User: The target is a transglutaminase superfamily protein from Actinomycetes.

Target sequence: MNLFRVAVLVLRCRTRSTEELFGQAAATPVARRTPAQPAATSVRRARAVQRLLCGFHNPLRENAVVALALRATGHPADLVVGCEPVPISGGRRLFSWLEVAGRTEGTTLPAPAFYPELWRFPAS

Starting minibinder: SSRKPIKIAVRLFLKLLENDDIDEESFDDDDDDDDDAQFLYFFNKLYKAAKTPEEKEALKLLSSRFVRALFEGGFSFEEEEEEEQ

Co-folded model of the target and the binder:
């Protein structure tokens, strides 16, 4: 994974809203590159770069940027957004993860088993 | 507090990006990308743009943390290391 390309992407995304990033996830194709490393490694490294440069903020936003970074480096990453199945105090929290070649990435939980899918921004 | 040097380095990076001094297409290498060469190019440009000793120190810290992210797997290492014995 080209970490400099990821750093540039992360910094250019830093002023964009979550909605703008979702719009990019809907419109951004996978770059025509062969990934140099497995998707799980690329997710961890892209997340590390984002947290180093921008700090930790919103997981939905973070996973949107990581999905764009994976696509920029040749991974066909879908951004998936789900919600809590049982609302607490009248609200539902959104959760997100990545799916690359049918594998769930970007979460320590088996997120598809716990969070009904609301939205998907496919790689293409 | 602990993020002040990183924020200084990020500001320099953003300044270079806004001035269009970095051509993203020049980083579009083949499958055999040389991450070390691109890493050196990146930090050389930032280091030349830095004008104060504080800025140069901030860039050295950023450079060190990029190497850790590359080889050690990221920020969870730092948080977990502080909690583990």
């Amino acid at each position: 994974m080209n970490l400099f390309r990821v750093a540039v992407l992360v910094l250019r995304c830093r002023t964009r809203s979550t909605e703008e990033l979702f719009g990019q996830a809907a419109a951004t194709p996978v770059a025509r590159r062969t990934p140099a490393q497995p998707a799980a490694t690329s997710v961890r490294r892209a997340r590390a770069v984002q947290r180093l440069l921008c700090g930790f903020h919103n997981p939905l936003r973070e996973n949107a940027v990581v999905a764009l970074a994976l696509r920029a480096t040749g991974h066909p990453a879908d951004l998936v957004v789900g919600c809590e199945p049982v609302p607490i105090s009248g609200g539902r929290r959104l959760f997100s993860w990545l799916e690359v070649a049918g594998r769930t990435e970007g979460t320590t939980l088996p997120a598809p088993a716990f969070y009904p899918e609301l939205w998907r921004f496919p790689a293409s | 507090s602990s993020r002040k040097p990183i924020k200084i380095a990020v500001r320099l990076f953003l300044k270079l990006l806004e001035n269009d001094d970095i051509d993203e297409e020049s980083f579009d290498d083949d499958d055999d990308d040389d991450d070390d060469a691109q890493f050196l190019y990146f930090f050389n440009k930032l280091y030349k743009a830095a004008k104060t000793p504080e800025e140069k120190e901030a860039l050295k810290l950023l450079s060190s943390r990029f190497v850790r992210a590359l080889f050690e797997g990221g920020f969870s290492f730092e948080e977990e290391e502080e909690e583990e014995q």

Model: All the structures and binding effects discussed here are computed predictions, not laboratory measurements.

User: With D35N, in helix 2, does the binder become less sticky toward the target?

Model: D35 has no contacts to describe, because the starting design cannot be placed reliably on the target. The mutant is predicted to be stickier and becomes the working design. N35 hydrogen-bonds to the backbone of target M1. Asparagine can donate a hydrogen bond where a charged aspartate cannot, which may help anchor the target's N-terminus.

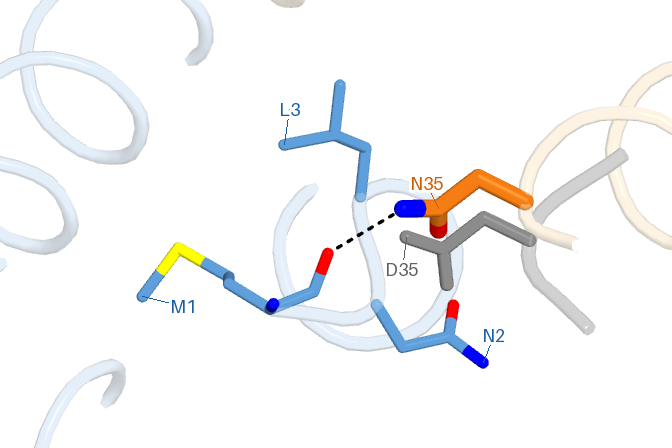
D35N near target M1, N2 and L3, with the old side chain gray, the new one orange and target residues blue. Dashes in these pictures mark polar contacts in a single prediction; some don't hold up in repeat predictions, and the text doesn't count them.

User: Is F42Y with F66I favourable or unfavourable for binding?

Model: F42, in helix 2, rests against target F4, while F66, in helix 3, covers target L3, A7, V49, L52 and L53. The pair is predicted to be strongly unfavourable and is dropped. No dependable pose remains. Isoleucine may underfill that broad hydrophobic patch, or the tyrosine hydroxyl may be costly to bury.

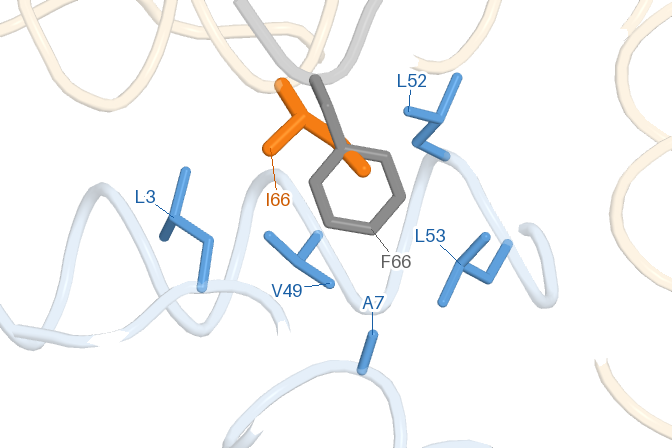
F66I with target L3, A7, V49, L52 and L53.

User: If a mutant with V10T, L40R and S64E were made, would it lose grip?

Model: V10, in helix 1, touches target L53; L40 in helix 2 and S64 in helix 3 make no consistent contact. The predicted grip loosens sharply, so the working design stays. The binder loses its defined position, perhaps because threonine brings a hydroxyl to a nonpolar contact, or because the new charges disturb its own helices.

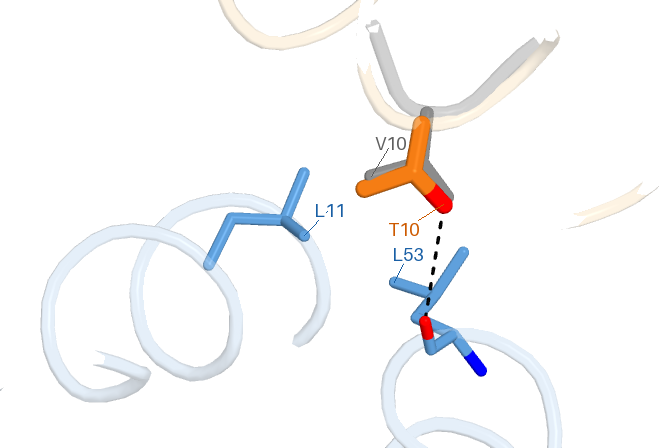
V10T with target L11 and L53.

User: Do D29A, L62S and E80K make the binder less sticky?

Model: Loop residue D29 hydrogen-bonds to target N2 and forms salt bridges with target R5 and R33. L62, in helix 3, leans on target L52, and E80, in helix 4, has no regular partner. The mutant is modelled as far less sticky and is discarded. It docks unreliably, plausibly from losing both charge pairing and a hydrophobic contact, though their shares are unknown.

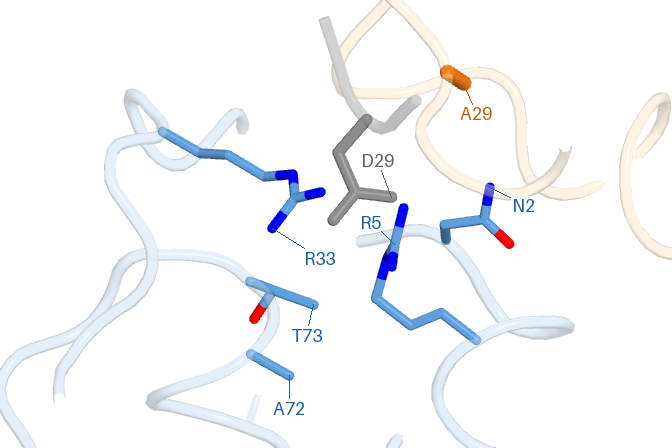
D29A laid onto the earlier design's pose, with target N2, R5, R33, A72 and T73.

User: Is F75Y favourable or unfavourable?

Model: F75, in a binder loop, only grazes target A48. The mutation looks neutral in the prediction and is not adopted. Y75 makes no lasting contact, so its added hydroxyl probably has little to act on.

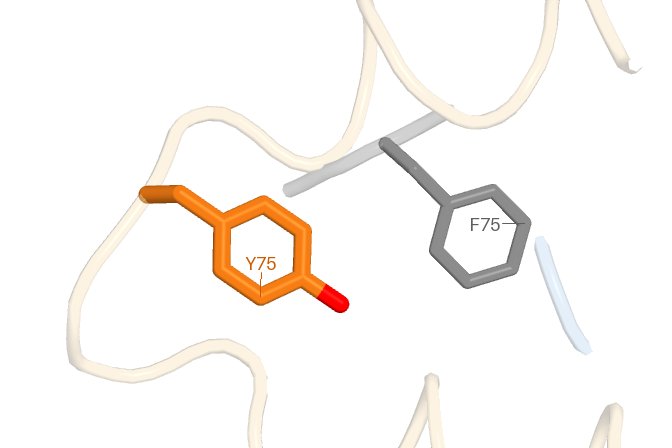
F75Y, with the old binder laid onto the new pose and no target residue close enough to draw.

User: Would L17I, G74E and F77P loosen the grip?

Model: L17, in helix 1, lies against target V8 and L11. In the binder loop, G74 brushes target R44 and F77 has no stable contact. The predicted grip stays about the same, and the working design stands. I17 keeps both partners and adds target R12, while the loop contacts hardly change. Binder F66 loses target L53, so small gains and losses may cancel.

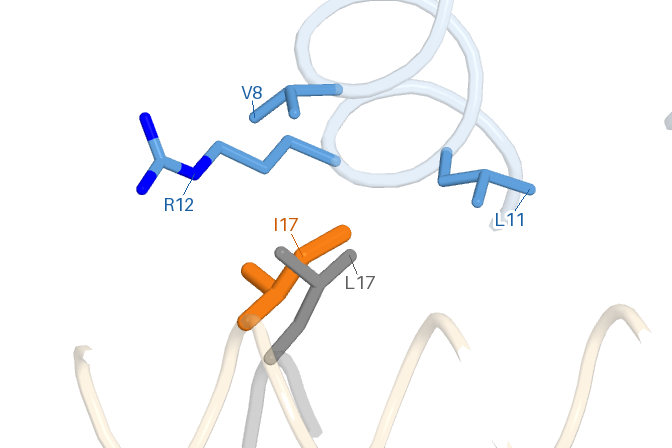
L17I with target V8, L11 and R12.

User: With V10T alone, is the binder less sticky?

Model: V10 is the helix 1 residue that meets target L53. The mutant is predicted to be much less sticky and is set aside. This change alone is enough to lose the defined pose. Threonine is nearly the same size as valine, so the likely problem is its polarity beside a leucine.

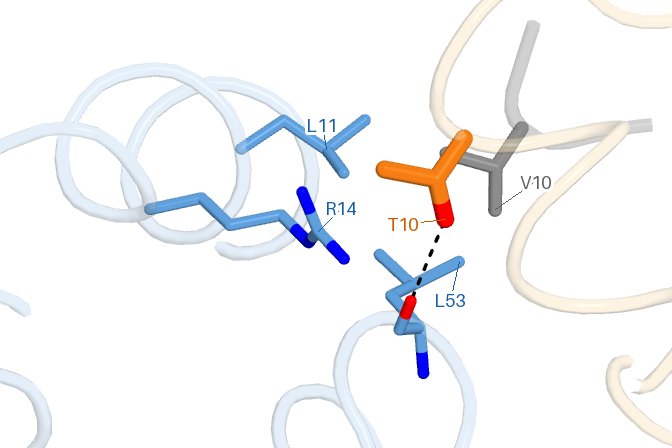
V10T with target L11, R14 and L53.

User: Are E24Q, F39Y and F43M together favourable or unfavourable?

Model: Loop residue E24 touches target V8 and forms a salt bridge with target R12. F39 and F43, in helix 2, both press on target F4. The computed effect is highly unfavourable, and none is kept. No convincing complex forms. Removing the charge or reshaping the aromatic cluster around target F4 could each be responsible.

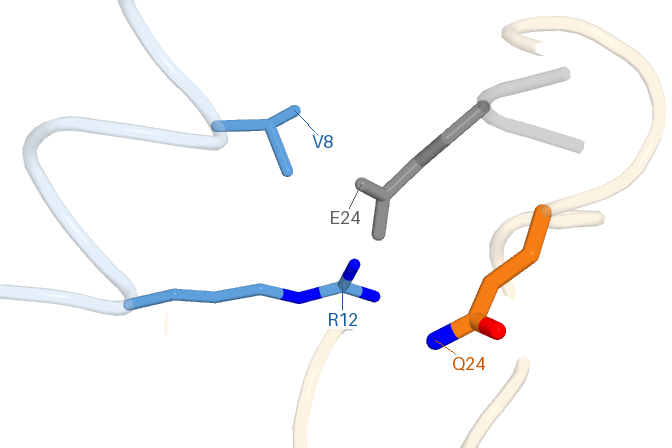
E24Q with target V8 and R12.

User: Would the binder lose grip with F39M and E81Q?

Model: F39 sits against target F4, and E81, in helix 4, skims target R51. The grip is expected to loosen, so the working design is unchanged. M39 has no consistent contact, and Q81 just reaches target F56. Binder I22 now meets target F4, while binder F66 loses target L53. The missing aromatic contact is a plausible cause, though E81Q may contribute.

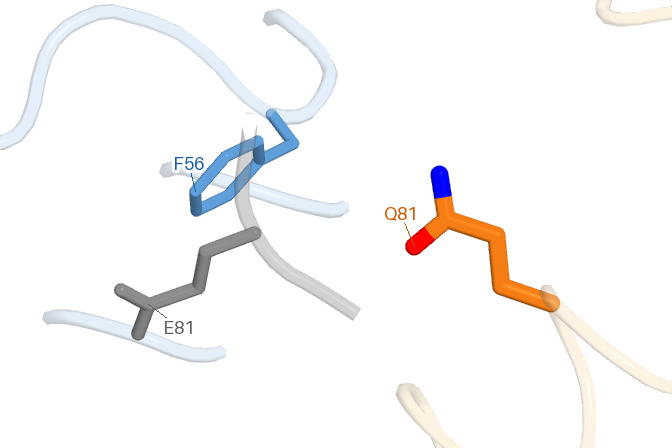
E81Q with target F56, the old binder laid onto the new pose.

User: Does a mutant with D29Y, G73L and E83F become less sticky?

Model: All three lie in binder loops. D29 engages target N2, R5 and R33, G73 lightly touches target R44 and R45, and E83 holds no steady contact. The mutant is predicted to be far less sticky and is dropped. Its placement becomes uncertain. Losing the negative charge at position 29 may again matter, but neither mutant that removes it tests it alone.

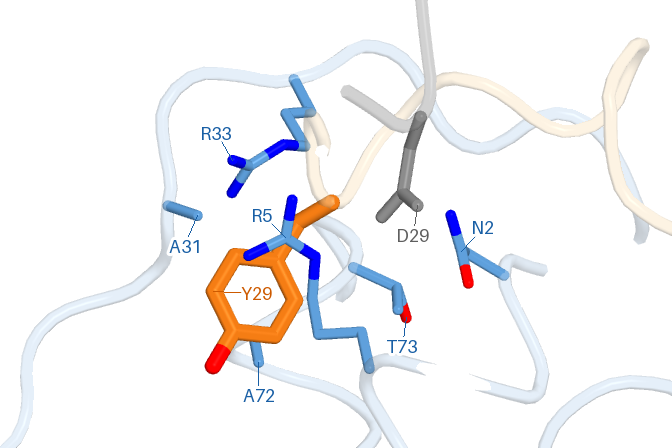
D29Y laid onto the earlier design's pose, with target N2, R5, A31, R33, A72 and T73.

User: Is the combination of R3H, F27W and F66I favourable or unfavourable?

Model: R3, in helix 1, hydrogen-bonds to the backbone of target R51, L52 and L53. Loop residue F27 lies across target F4, R5 and V8, and F66 covers the hydrophobic patch around target V49. The prediction is very unfavourable, so the working design stays. No reliable pose emerges. Histidine may be too short, tryptophan too bulky or isoleucine too small; these cannot be separated.

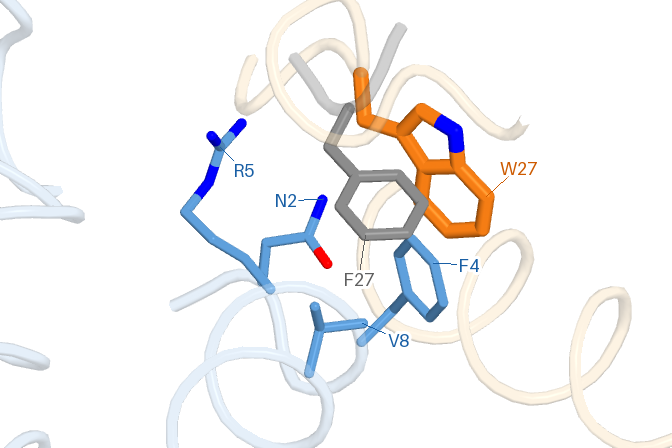
F27W with target N2, F4, R5 and V8.

User: Would F39H by itself cost the binder its grip?

Model: F39 is one of the helix 2 rings around target F4. The modelled grip loosens greatly, and the mutation is not kept. The binder no longer settles in one place. Histidine is aromatic but smaller and more polar. Together with the tyrosine and methionine mutants, this suggests the position prefers a fully nonpolar ring.

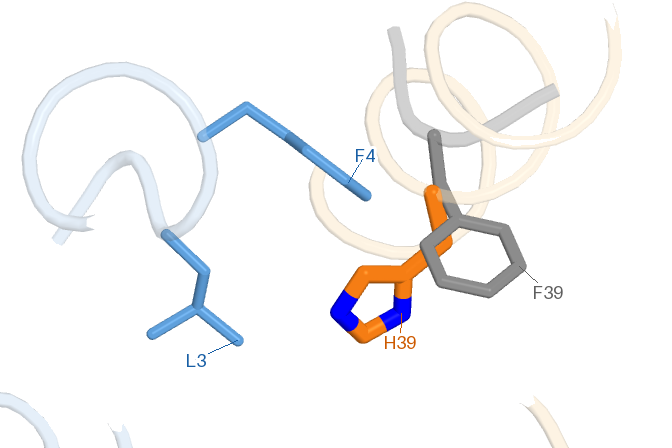
F39H with target L3 and F4.

User: With Q38S, does the binder become less sticky?

Model: Q38, in helix 2, hydrogen-bonds to target N2 and touches target F4. The binder is predicted to become much less sticky, so the working design is unchanged. The mutant has no trustworthy pose. In this sequence context, the shorter serine may fail to maintain those contacts.

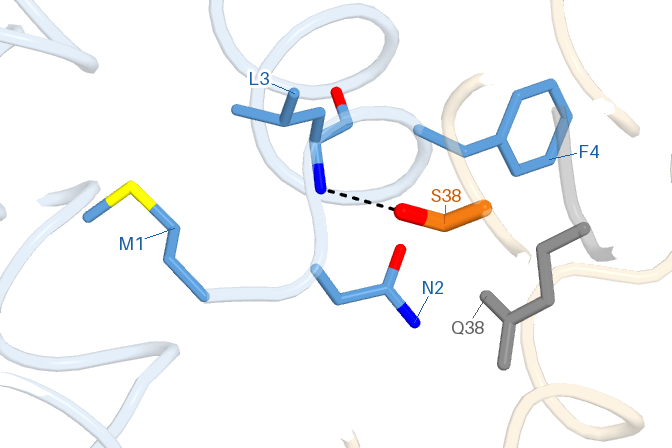
Q38S with target M1, N2, L3 and F4.

User: Are L14Q, A69I and F75Y favourable or unfavourable as a set?

Model: L14, in helix 1, rests on target L11 and R14. A69, in helix 3, only grazes target R45 and A48, and F75 brushes that same alanine. The set is predicted to be favourable, and all three enter the working design.

I69 now fits against target L3, R45, A48 and V49, while Q14 and Y75 make only faint contact. Binder F77 gains target R51, and binder F66 loses target V49 and L53. Isoleucine plausibly fills space that alanine leaves empty, but no mutant isolates it.

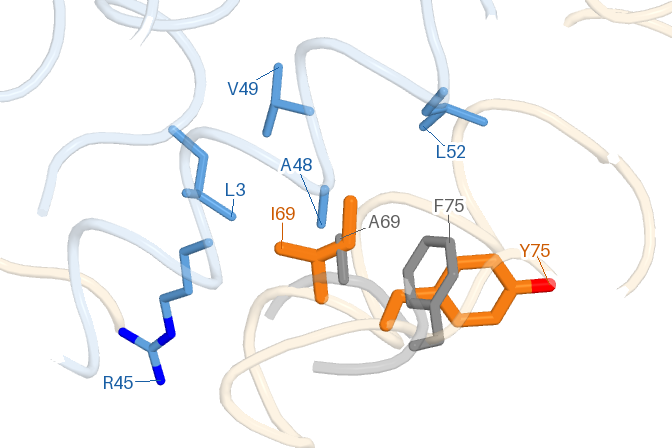
A69I and F75Y with target L3, R45, A48, V49 and L52.

User: If L70I were made, would the grip loosen?

Model: L70, in helix 3, touches target L3, and its backbone hydrogen-bonds to target R45. The predicted grip tightens, and L70I is carried forward. I70 keeps the backbone bond and meets target F4 instead.

Binder Q14 and N35 pick up hydrogen bonds to the backbone of target L11 and M1, respectively. Binder E24 switches its salt bridge from target R12 to R5, and both it and binder F13 lose target V8. Isoleucine branches closer to the backbone than leucine, which may subtly reseat the whole interface.

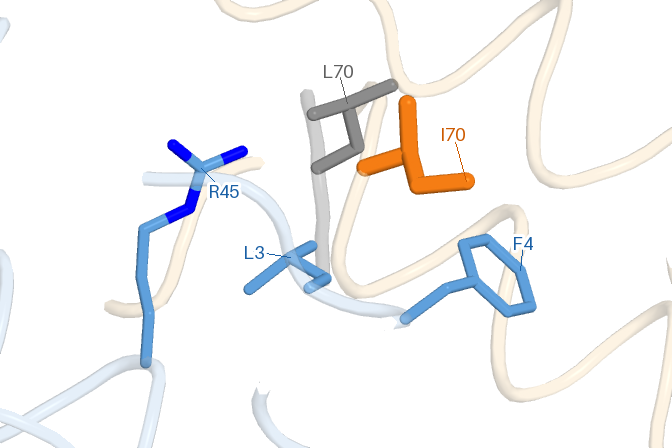
L70I with target L3, F4 and R45.

User: Do Q38S and F42I together make the binder less sticky?

Model: In the working design, Q38 touches target F4, and F42 touches target F4 and V8. The mutant is predicted to be stickier and becomes the working design. S38 hydrogen-bonds to target N2, and both new residues contact target F4. Binder F13 and E24 regain target V8, E24 returns from target R5 to R12, and binder Q14 loses its hydrogen bond.

Since Q38S alone fares badly in the earlier design, its effect seems to depend on context. The smaller I42 may let serine approach the target, or the intervening mutations may accommodate it.

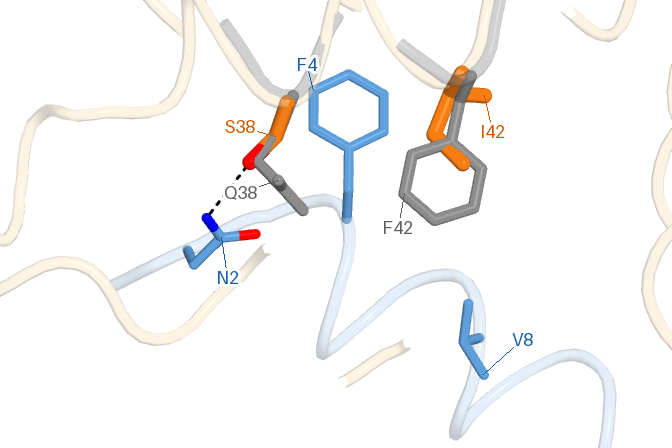
Q38S and F42I with target N2, F4 and V8.

User: Is D33E favourable or unfavourable?

Model: D33, in a binder loop, has no persistent target contact. The prediction looks neutral, so the working design stays. E33 finds no partner either, and lengthening an unengaged side chain while keeping its charge probably changes little.

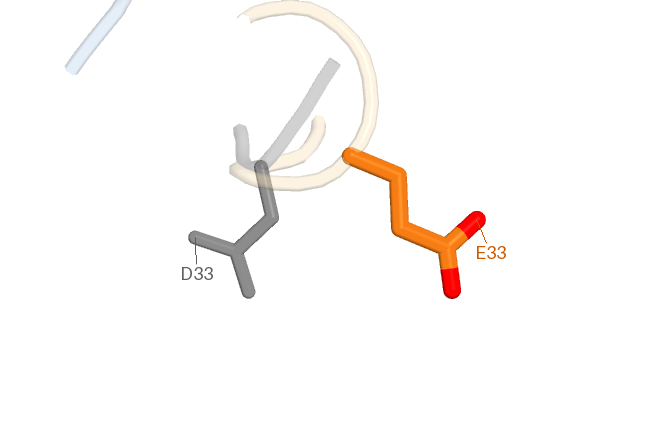
D33E, with no target residue close enough to draw.

User: Which design is best overall?

Model: The one carrying L14Q, D35N, Q38S, F42I, A69I, L70I and F75Y. It is predicted to bind far better than the starting design, with a confidently modelled interface.

Final sequence: SSRKPIKIAVRLFQKLLENDDIDEESFDDDDDDDNDASFLYIFNKLYKAAKTPEEKEALKLLSSRFVRIIFEGGYSFEEEEEEEQ

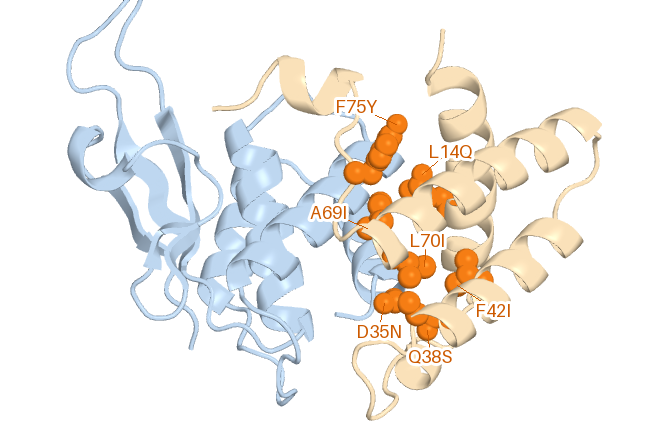
The whole final complex, with the target pale blue, the binder pale orange and side chains that differ from the start as orange spheres.

User: What does this target want from a binder?

Model: The predictions favour broad hydrophobic coverage. Binder F27, F39, I42, F43 and F66 surround target F4. Binder I6, V10, L62, F66 and I69 cover the patch including target V49, L52 and L53, while binder F13 and L17 cover target V8 and L11.

They also favour polar anchors around that core: binder N35 and S38 hydrogen-bonding to the target's N-terminal residues, binder R3 to the backbone of target R51 through L53, and the backbone of binder I70 to target R45. Acidic loop residues suit the target's arginines, with binder E24 finally pairing with target R12, and binder D28, rather than D29, with target R5 and R33.

The clearest changes to avoid in these predictions are polar replacements at binder V10 and F39. Shrinking binder F66 or neutralising binder D29 also looks risky, though only from combined mutants. Serine at binder position 38 is favoured only alongside the other mutations that accompany it here.